Engineer: The target is a Rieske domain-containing protein from Marinifilaceae, with this sequence: MEVIKLNRSIFQRILGKPATELPENNDFWSFTDSKITIKLSEANGLSKPDGAVRLEGKGLPNRIILVHGKKDQYQAYDNKCTHMGRRVDPVPGTETVQCCSVNCATFNQKGEVIDGPTKKPLKTHPVTLENDKLIITLN

The starting minibinder is: NSAYDSRMSIAELEALIRLLERFRDFFYRLWRADPGNERYRSTYYSAAEALAQLRAELEARRRQ

The two are predicted to dock like this:
Amino acid sequence: MEVIKLNRSIFQRILGKPATELPENNDFWSFTDSKITIKLSEANGLSKPDGAVRLEGKGLPNRIILVHGKKDQYQAYDNKCTHMGRRVDPVPGTETVQCCSVNCATFNQKGEVIDGPTKKPLKTHPVTLENDKLIITLN
Amino acid sequence: NSAYDSRMSIAELEALIRLLERFRDFFYRLWRADPGNERYRSTYYSAAEALAQLRAELEARRRQ
Repeated sequence: MEVIKLNRSIFQRILGKPATELPENNDFWSFTDSKITIKLSEANGLSKPDGAVRLEGKGLPNRIILVHGKKDQYQAYDNKCTHMGRRVDPVPGTETVQCCSVNCATFNQKGEVIDGPTKKPLKTHPVTLENDKLIITLN
Repeated sequence: NSAYDSRMSIAELEALIRLLERFRDFFYRLWRADPGNERYRSTYYSAAEALAQLRAELEARRRQ
């Protein structure tokens, strides 16, 4: 079965422009001691299923993308495709993330490759929900 | 294996291919001049990947 591809222009893909925008501000999350803490009520990009937020900076070792999956479960991935290091985006309704580049390398919620040129899995990070906060524990 | 817009004419597809060849070559030169620049490197390879797809589409249309 062919994977569903996000509808993006060829130029967006050549330039590696992700579909997921940066958040308007970074006040909703913090990073210390290898844990990212997210205030869900302030994370507008996560309010609905298939929503996502990019987490970059603040001393993070790698870019992170956090996705609101089905049944209010959340998945966190290194936001660095294992093919050429470009960012990934969630594909609505599929529980997958897909490289924003031309080859559309696609990974399931366990980070396993399901399509594209790479054979290396995408790193995922445990996410727990505690009292309206999400905690991402970086491996 | 369709390109990004299957309604493009053959002439439009040929023109896009020529534009992307120049674009790919430009980023190749940038990458050669700055070998640690991942943005130039990834853009070069992505343009090459797009070209391969478009050339395959052009050949398929010419057989119709």

Analyst: Every structure and every effect on binding discussed here is computed, not measured.

Engineer: What does L19F+F23M+S46P+L54Y do to the starting design?

Analyst: It is predicted to be harmful, so the start remains our reference. The binder's S46, in helix 2, hydrogen-bonds to target R86 and S101. Proline keeps neither bond, and those from binder S42 and T43 to R86 also vanish. F19 and M23 in helix 1 still touch target F11, and Y54 still meets target I10. Proline can also distort a helix, making it a plausible culprit, though it is not isolated here.

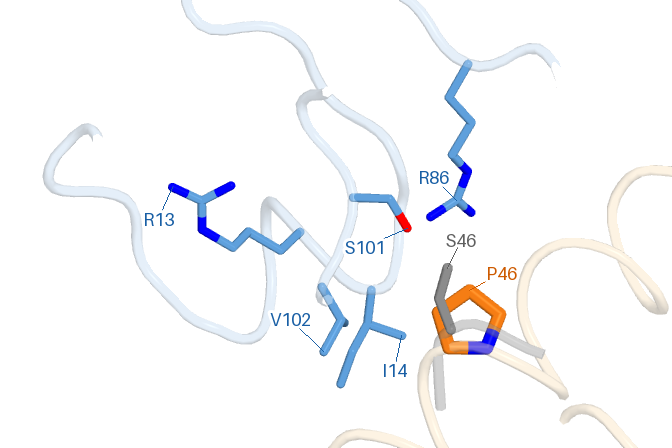
S46P near target R13, I14, R86, S101 and V102, with the old side chain gray, the new one orange and target residues blue. Here and below, any dashes link polar atoms that lie close in one sampled model; a bond that most other predictions lack is treated as absent in the text.

Engineer: What about A3I?

Analyst: The prediction is that it is harmless, with no real gain. A3, in the binder's opening loop, has no steady contact, whereas isoleucine reaches target I10 and V102. A new hydrophobic contact is evidently not always enough, and the reference keeps alanine.

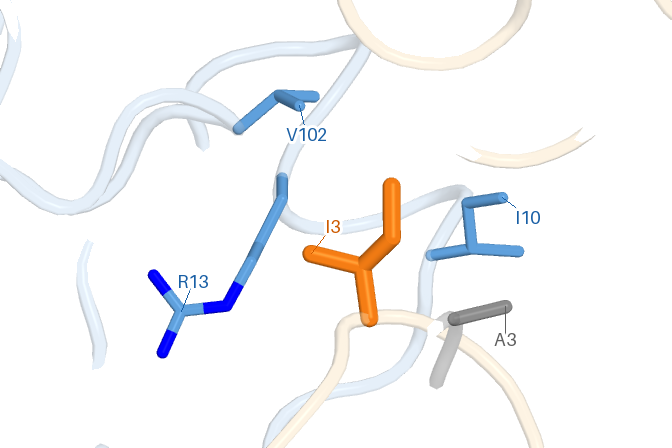
A3I near target I10, R13 and V102, with the old binder laid onto the new pose.

Engineer: And Y45W?

Analyst: This is also predicted to be harmless. Both rings lie against target M84 from helix 2, and the larger one finds no new partner. Y45 stays.

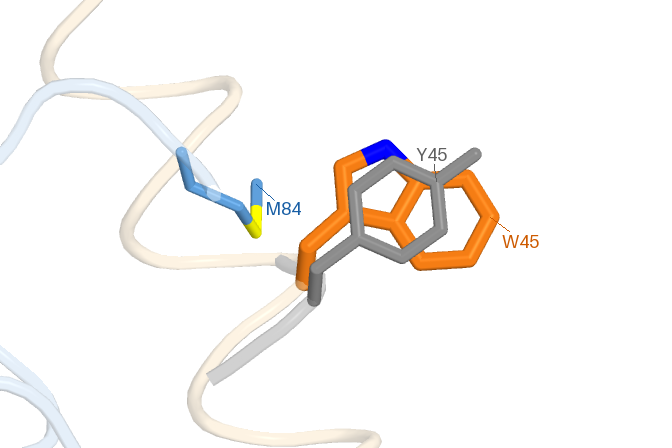
Y45W beside target M84.

Engineer: How does Q53Y fare?

Analyst: It is predicted to be harmful and is dropped. Q53, in helix 2, only grazes target V102, while tyrosine rests against it. That fuller contact does not explain the setback.

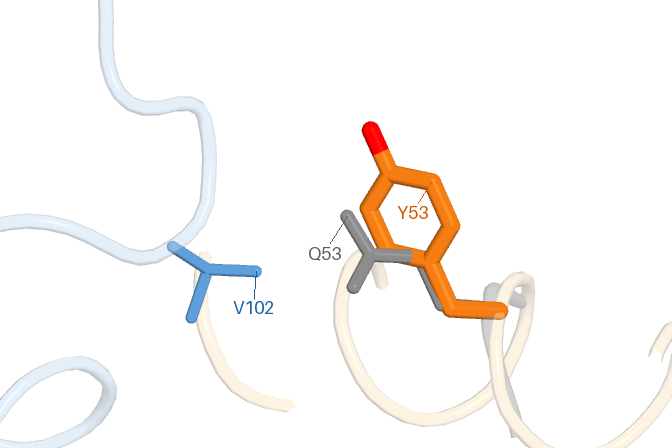
Q53Y beside target V102.

Engineer: What happens with Y4N+L20T+E49M+A50P?

Analyst: That mutant is predicted to be very harmful, with no reliable placement on the target. In the reference, binder Y4 touches target I10, and L20 covers target F11 and I14. Binder E49 hydrogen-bonds to target N103, and A50 nestles among target I10, I14 and V102. The edits cut back hydrophobic surface, remove the carboxylate and put proline into helix 2. Any of these could contribute, and none is kept.

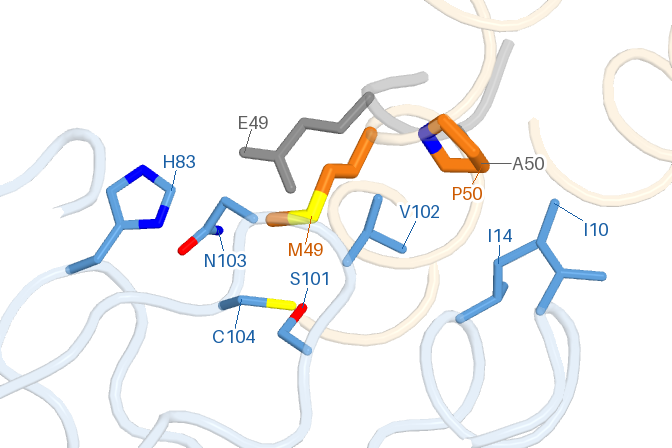
A50P and E49M laid onto the earlier design's pose, near target I10, I14, S101, V102 and N103.

Engineer: What does R39F do?

Analyst: It is predicted to be helpful, and this mutant becomes the reference. R39, in helix 2, has no steady partner on the target, but phenylalanine settles against target L15. An aromatic ring probably suits that leucine better than a flexible, charged chain, extending the hydrophobic contact along the target's helix.

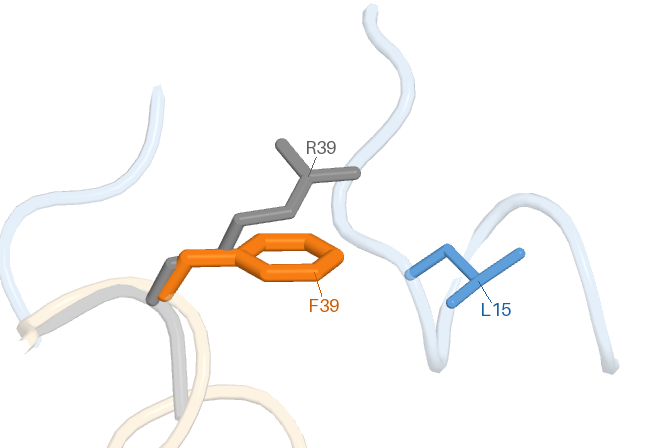
R39F beside target L15.

Engineer: And L20I on that background?

Analyst: The prediction again is helpful, so I20 joins F39 in the reference. Leucine at this helix 1 position touches target F11 and I14. Isoleucine keeps both and adds target I10. Since the two side chains are the same size, the gain likely comes from shape, with branching nearer the backbone fitting this patch better.

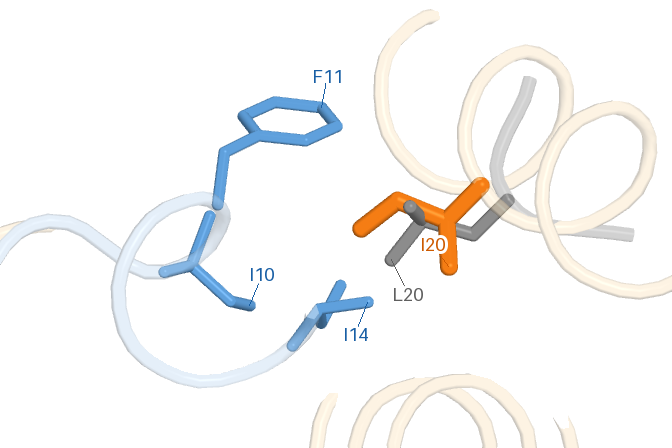
L20I among target I10, F11 and I14.

Engineer: What about F23M alone?

Analyst: It is predicted to be harmless. In the current reference, F23 in helix 1 touches target F11, and methionine does the same, although binder I20 loses its own contact with F11. The ring seems dispensable, but with nothing gained, the reference is unchanged.

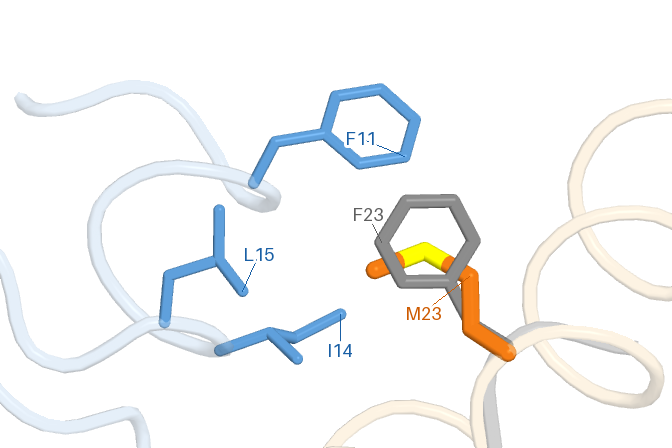
F23M near target F11, I14 and L15.

Engineer: What comes of S46D?

Analyst: This edit is predicted to be harmless, without a clear benefit. Serine's hydrogen bonds to target R86 and S101 give way to a salt bridge with R86 and a hydrogen bond to the backbone of target V102. Aspartate still touches target I14 and S101, and binder E49 gains contact with target N103, but binder S42 loses its bond to R86. The gains may be offset by that loss and the cost of partly burying a charge. S46 stays.

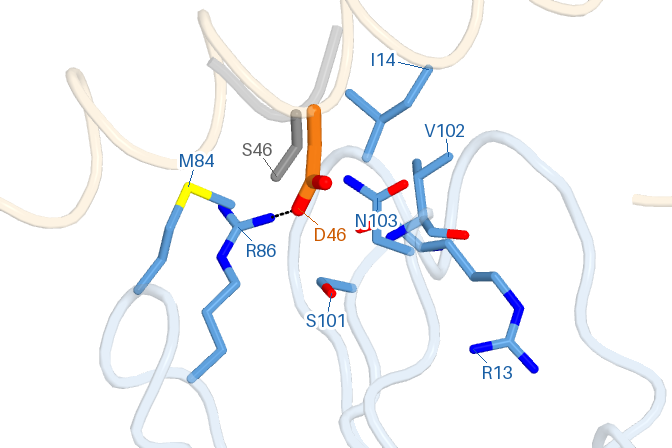
S46D near target I14, R86, S101, V102 and N103.

Engineer: And S42M?

Analyst: Harmless is the prediction here too, and the edit is not adopted. S42, in helix 2, touches target R86 and hydrogen-bonds to it. Methionine keeps the contact without the bond, which suggests this particular bond is replaceable.

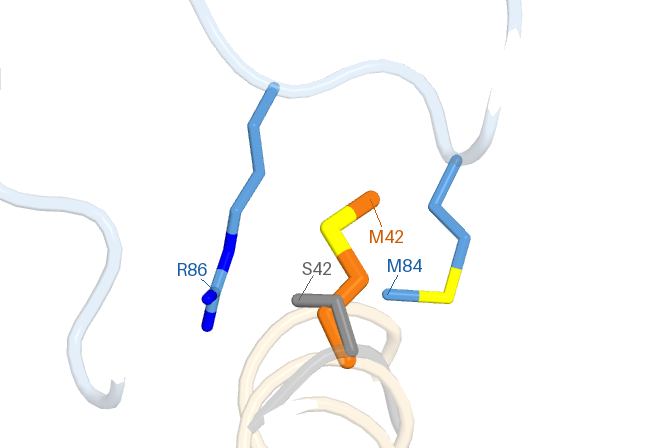
S42M near target M84 and R86.

Engineer: How does Y4L+L19I+E49K+A50L turn out?

Analyst: It is predicted to be severely harmful and is discarded, as no dependable complex emerges. In the reference, binder Y4 brushes target I10, L19 touches target F11, and E49 lies against target V102. Lysine reverses the charge at 49, while leucine adds bulk where binder A50 fits among target I10, I14 and V102. Crowding there is plausible, but the edits cannot be judged separately.

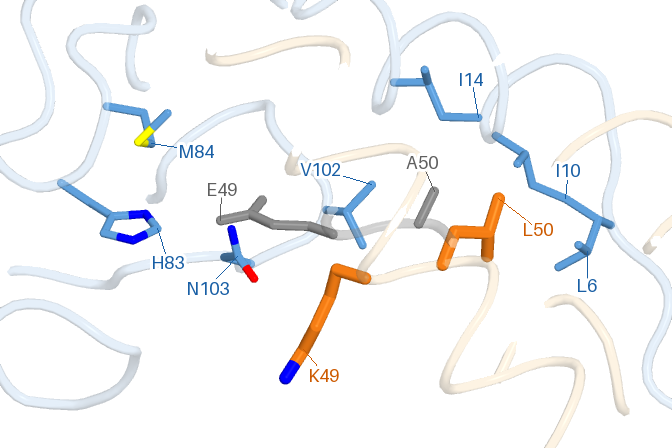
A50L and E49K near target I10, I14, M84, V102 and N103.

Engineer: What does S46L do?

Analyst: The predicted effect is harmful, so serine stays. Leucine touches target M84, R86 and S101 but cannot make serine's hydrogen bonds, and the binder shifts. Its F39, A47 and Q53 find new contacts, while its L16, I20 and T43 lose target F11, I10 and I14, respectively. With aspartate tolerated here, I infer that the site prefers a compact polar group, and that leucine disturbs the fit along the target's helix.

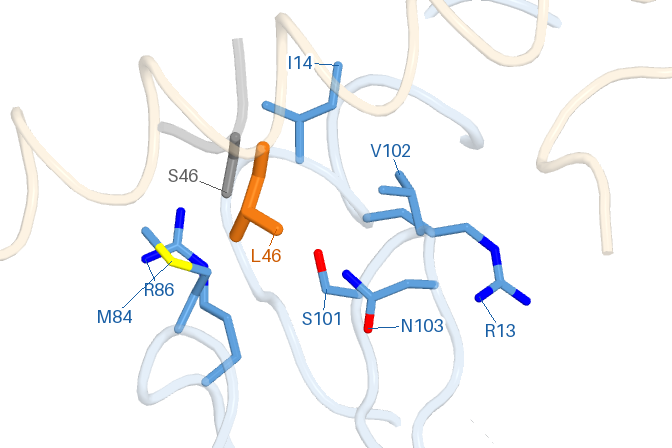
S46L near target I14, M84, R86, S101 and V102.

Engineer: And S9T?

Analyst: It is predicted to be harmless. Neither serine nor threonine at this binder loop position makes steady contact with the target, and the reference stays as it is.

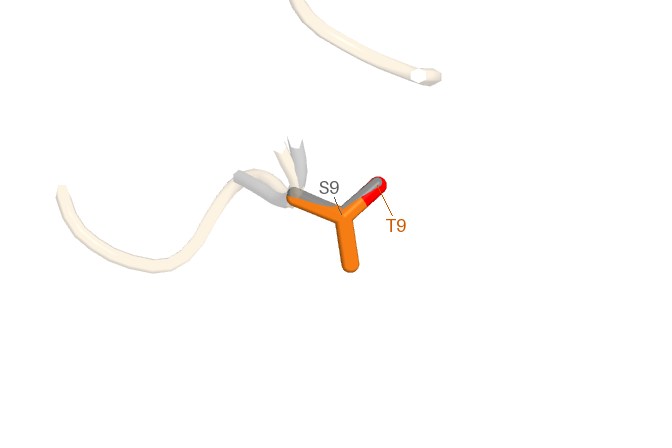
S9T, with no target residue close enough to be drawn.

Engineer: What about L16D+F23M+S42M+S46D?

Analyst: Together these are predicted to be helpful, and all four enter the reference. In helix 1, D16 keeps leucine's contact with target F11, and M23 reaches beyond F11 to target I14 and L15. In helix 2, M42 trades serine's hydrogen bond for contact across target M84, G85 and R86. D46 again forms the salt bridge to R86 and the bond to target V102's backbone. Binder E49 gains target N103, while binder L54 loses target I10.

Engineer: Can any one edit take the credit?

Analyst: No. F23M, S42M and S46D each make little predicted difference alone, and L16D is never tried alone. Both methionines reach further here than they do singly, so the edits may cooperate, but a contribution from D16 is equally possible.

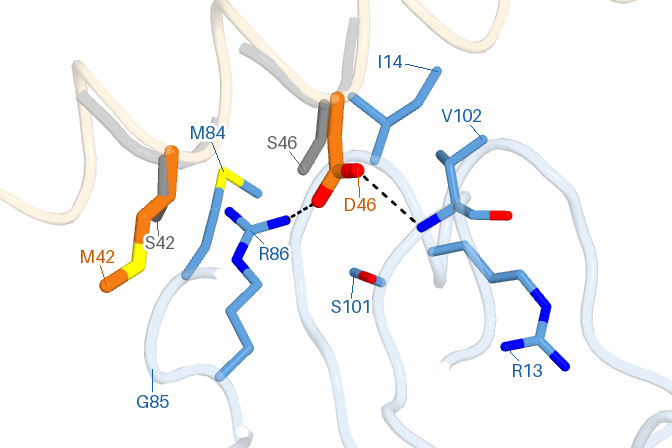
S46D and S42M near target I14, M84, G85, R86, S101 and V102.

Engineer: What does A50G do to that reference?

Analyst: The edit is predicted to be harmless. Without alanine's methyl group, this helix 2 position loses target I14 and only skims target I10 and V102. Binder A47 picks up I14 and binder L54 regains I10, which may compensate. The reference keeps A50.

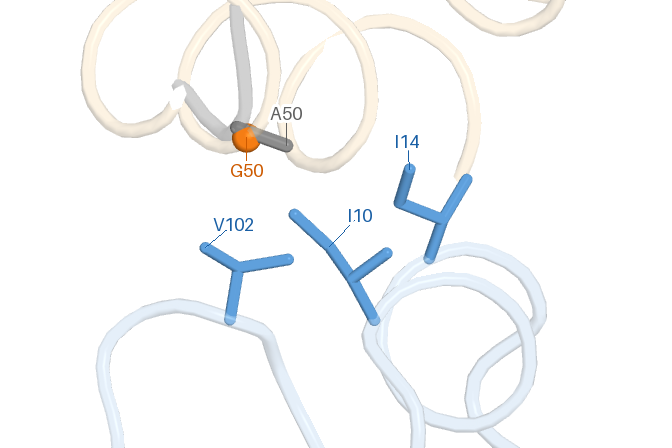
A50G among target I10, I14 and V102.

Engineer: And L19P+D46T+A50G+Q53S?

Analyst: That combination is predicted to be strongly harmful and is not kept. T46 hydrogen-bonds to the backbone of target I14, but aspartate's salt bridge to target R86 and bond to target V102 are gone. P19 still touches target F11, yet may distort helix 1. G50 and S53 offer little or no contact, and binder M42 and E49 lose target G85 and N103, respectively. Since A50G is tolerated alone, suspicion falls on the other edits or their combination.

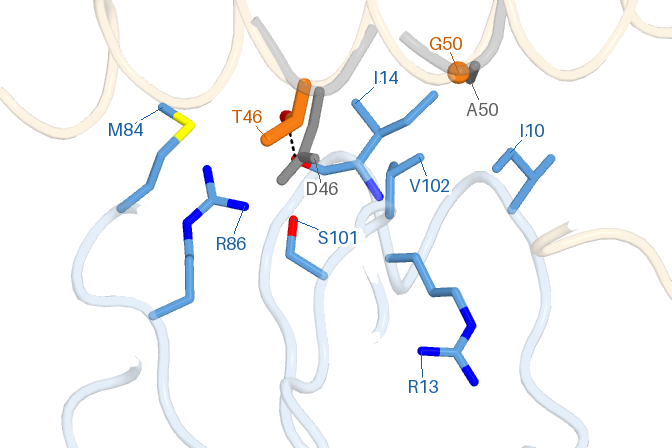
D46T and A50G near target I10, I14, R86, S101 and V102.

Engineer: What is the effect of A47W?

Analyst: It is predicted to be very harmful, leaving the binder without a credible docked position. A47, in helix 2, makes only glancing contact with target I14. That light touch need not mean spare room, and tryptophan is probably too large for the gap. Alanine stays.

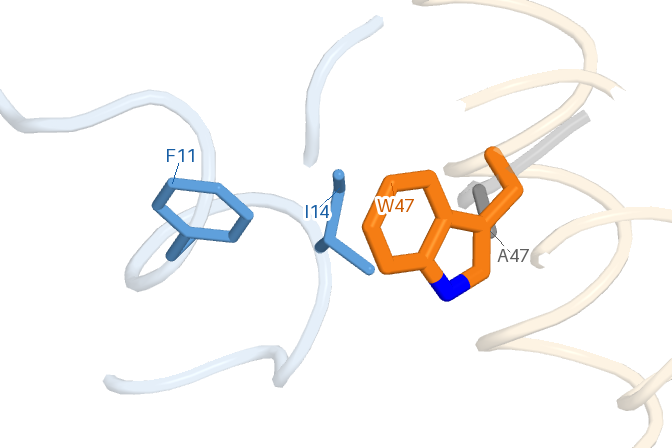
A47W near target F11 and I14.

Engineer: And A50D?

Analyst: The prediction is severely harmful, and the binder's placement becomes uncertain. A50 is surrounded by target I10, I14 and V102, none of whose side chains can satisfy a carboxylate. With glycine tolerated, losing the methyl group is unlikely to be the problem. Added charge, bulk or both are the likelier cause, and the edit is dropped.

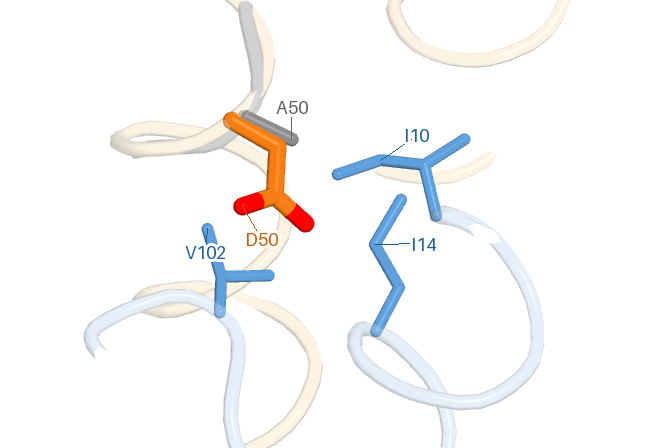
A50D laid onto the earlier design's pose, among target I10, I14 and V102.

Engineer: Which design is best overall?

Analyst: The one carrying L16D+L20I+F23M+R39F+S42M+S46D. It is predicted to be far better than the start, with a confidently modelled interface. Its sequence is: NSAYDSRMSIAELEADIRLIERMRDFFYRLWRADPGNEFYRMTYYDAAEALAQLRAELEARRRQ

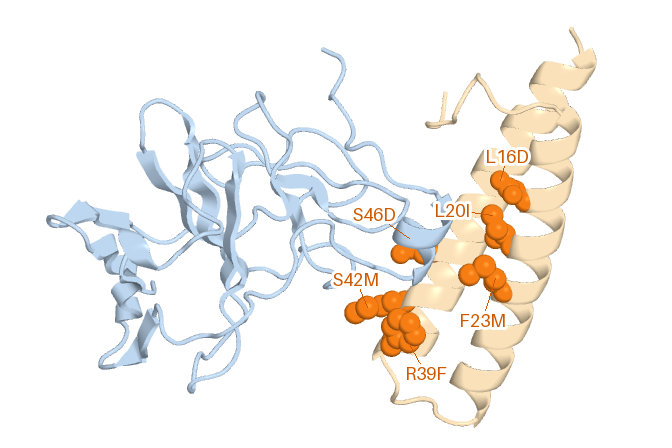
The whole final complex, with the target pale blue, the binder pale orange and side chains that differ from the start as orange spheres.

Engineer: So what does this target want from a binder?

Analyst: The predictions favor hydrophobic cover over the target's helical I10, F11, I14 and L15. Binder L19, I20, M23, F27 and F39 supply it, with isoleucine at 20 and phenylalanine at 39 each helping in its own right. Binder D16 also touches F11, though its value is unresolved.

Toward the target's loops, they favor a compact polar residue at binder 46, serine or aspartate, engaging target R86, with binder T43 hydrogen-bonding to the same arginine. Binder M42 lies across target M84, G85 and R86, and E49 meets target V102 and N103. M23, M42 and D46 are favored only as part of the set with D16.

Binder positions 47 and 50 appear to need small side chains, with alanine serving at both. The predictions argue against tryptophan at 47, aspartate at 50, leucine at 46 and tyrosine at 53. Helical prolines also look unwise, though they appear only alongside other edits.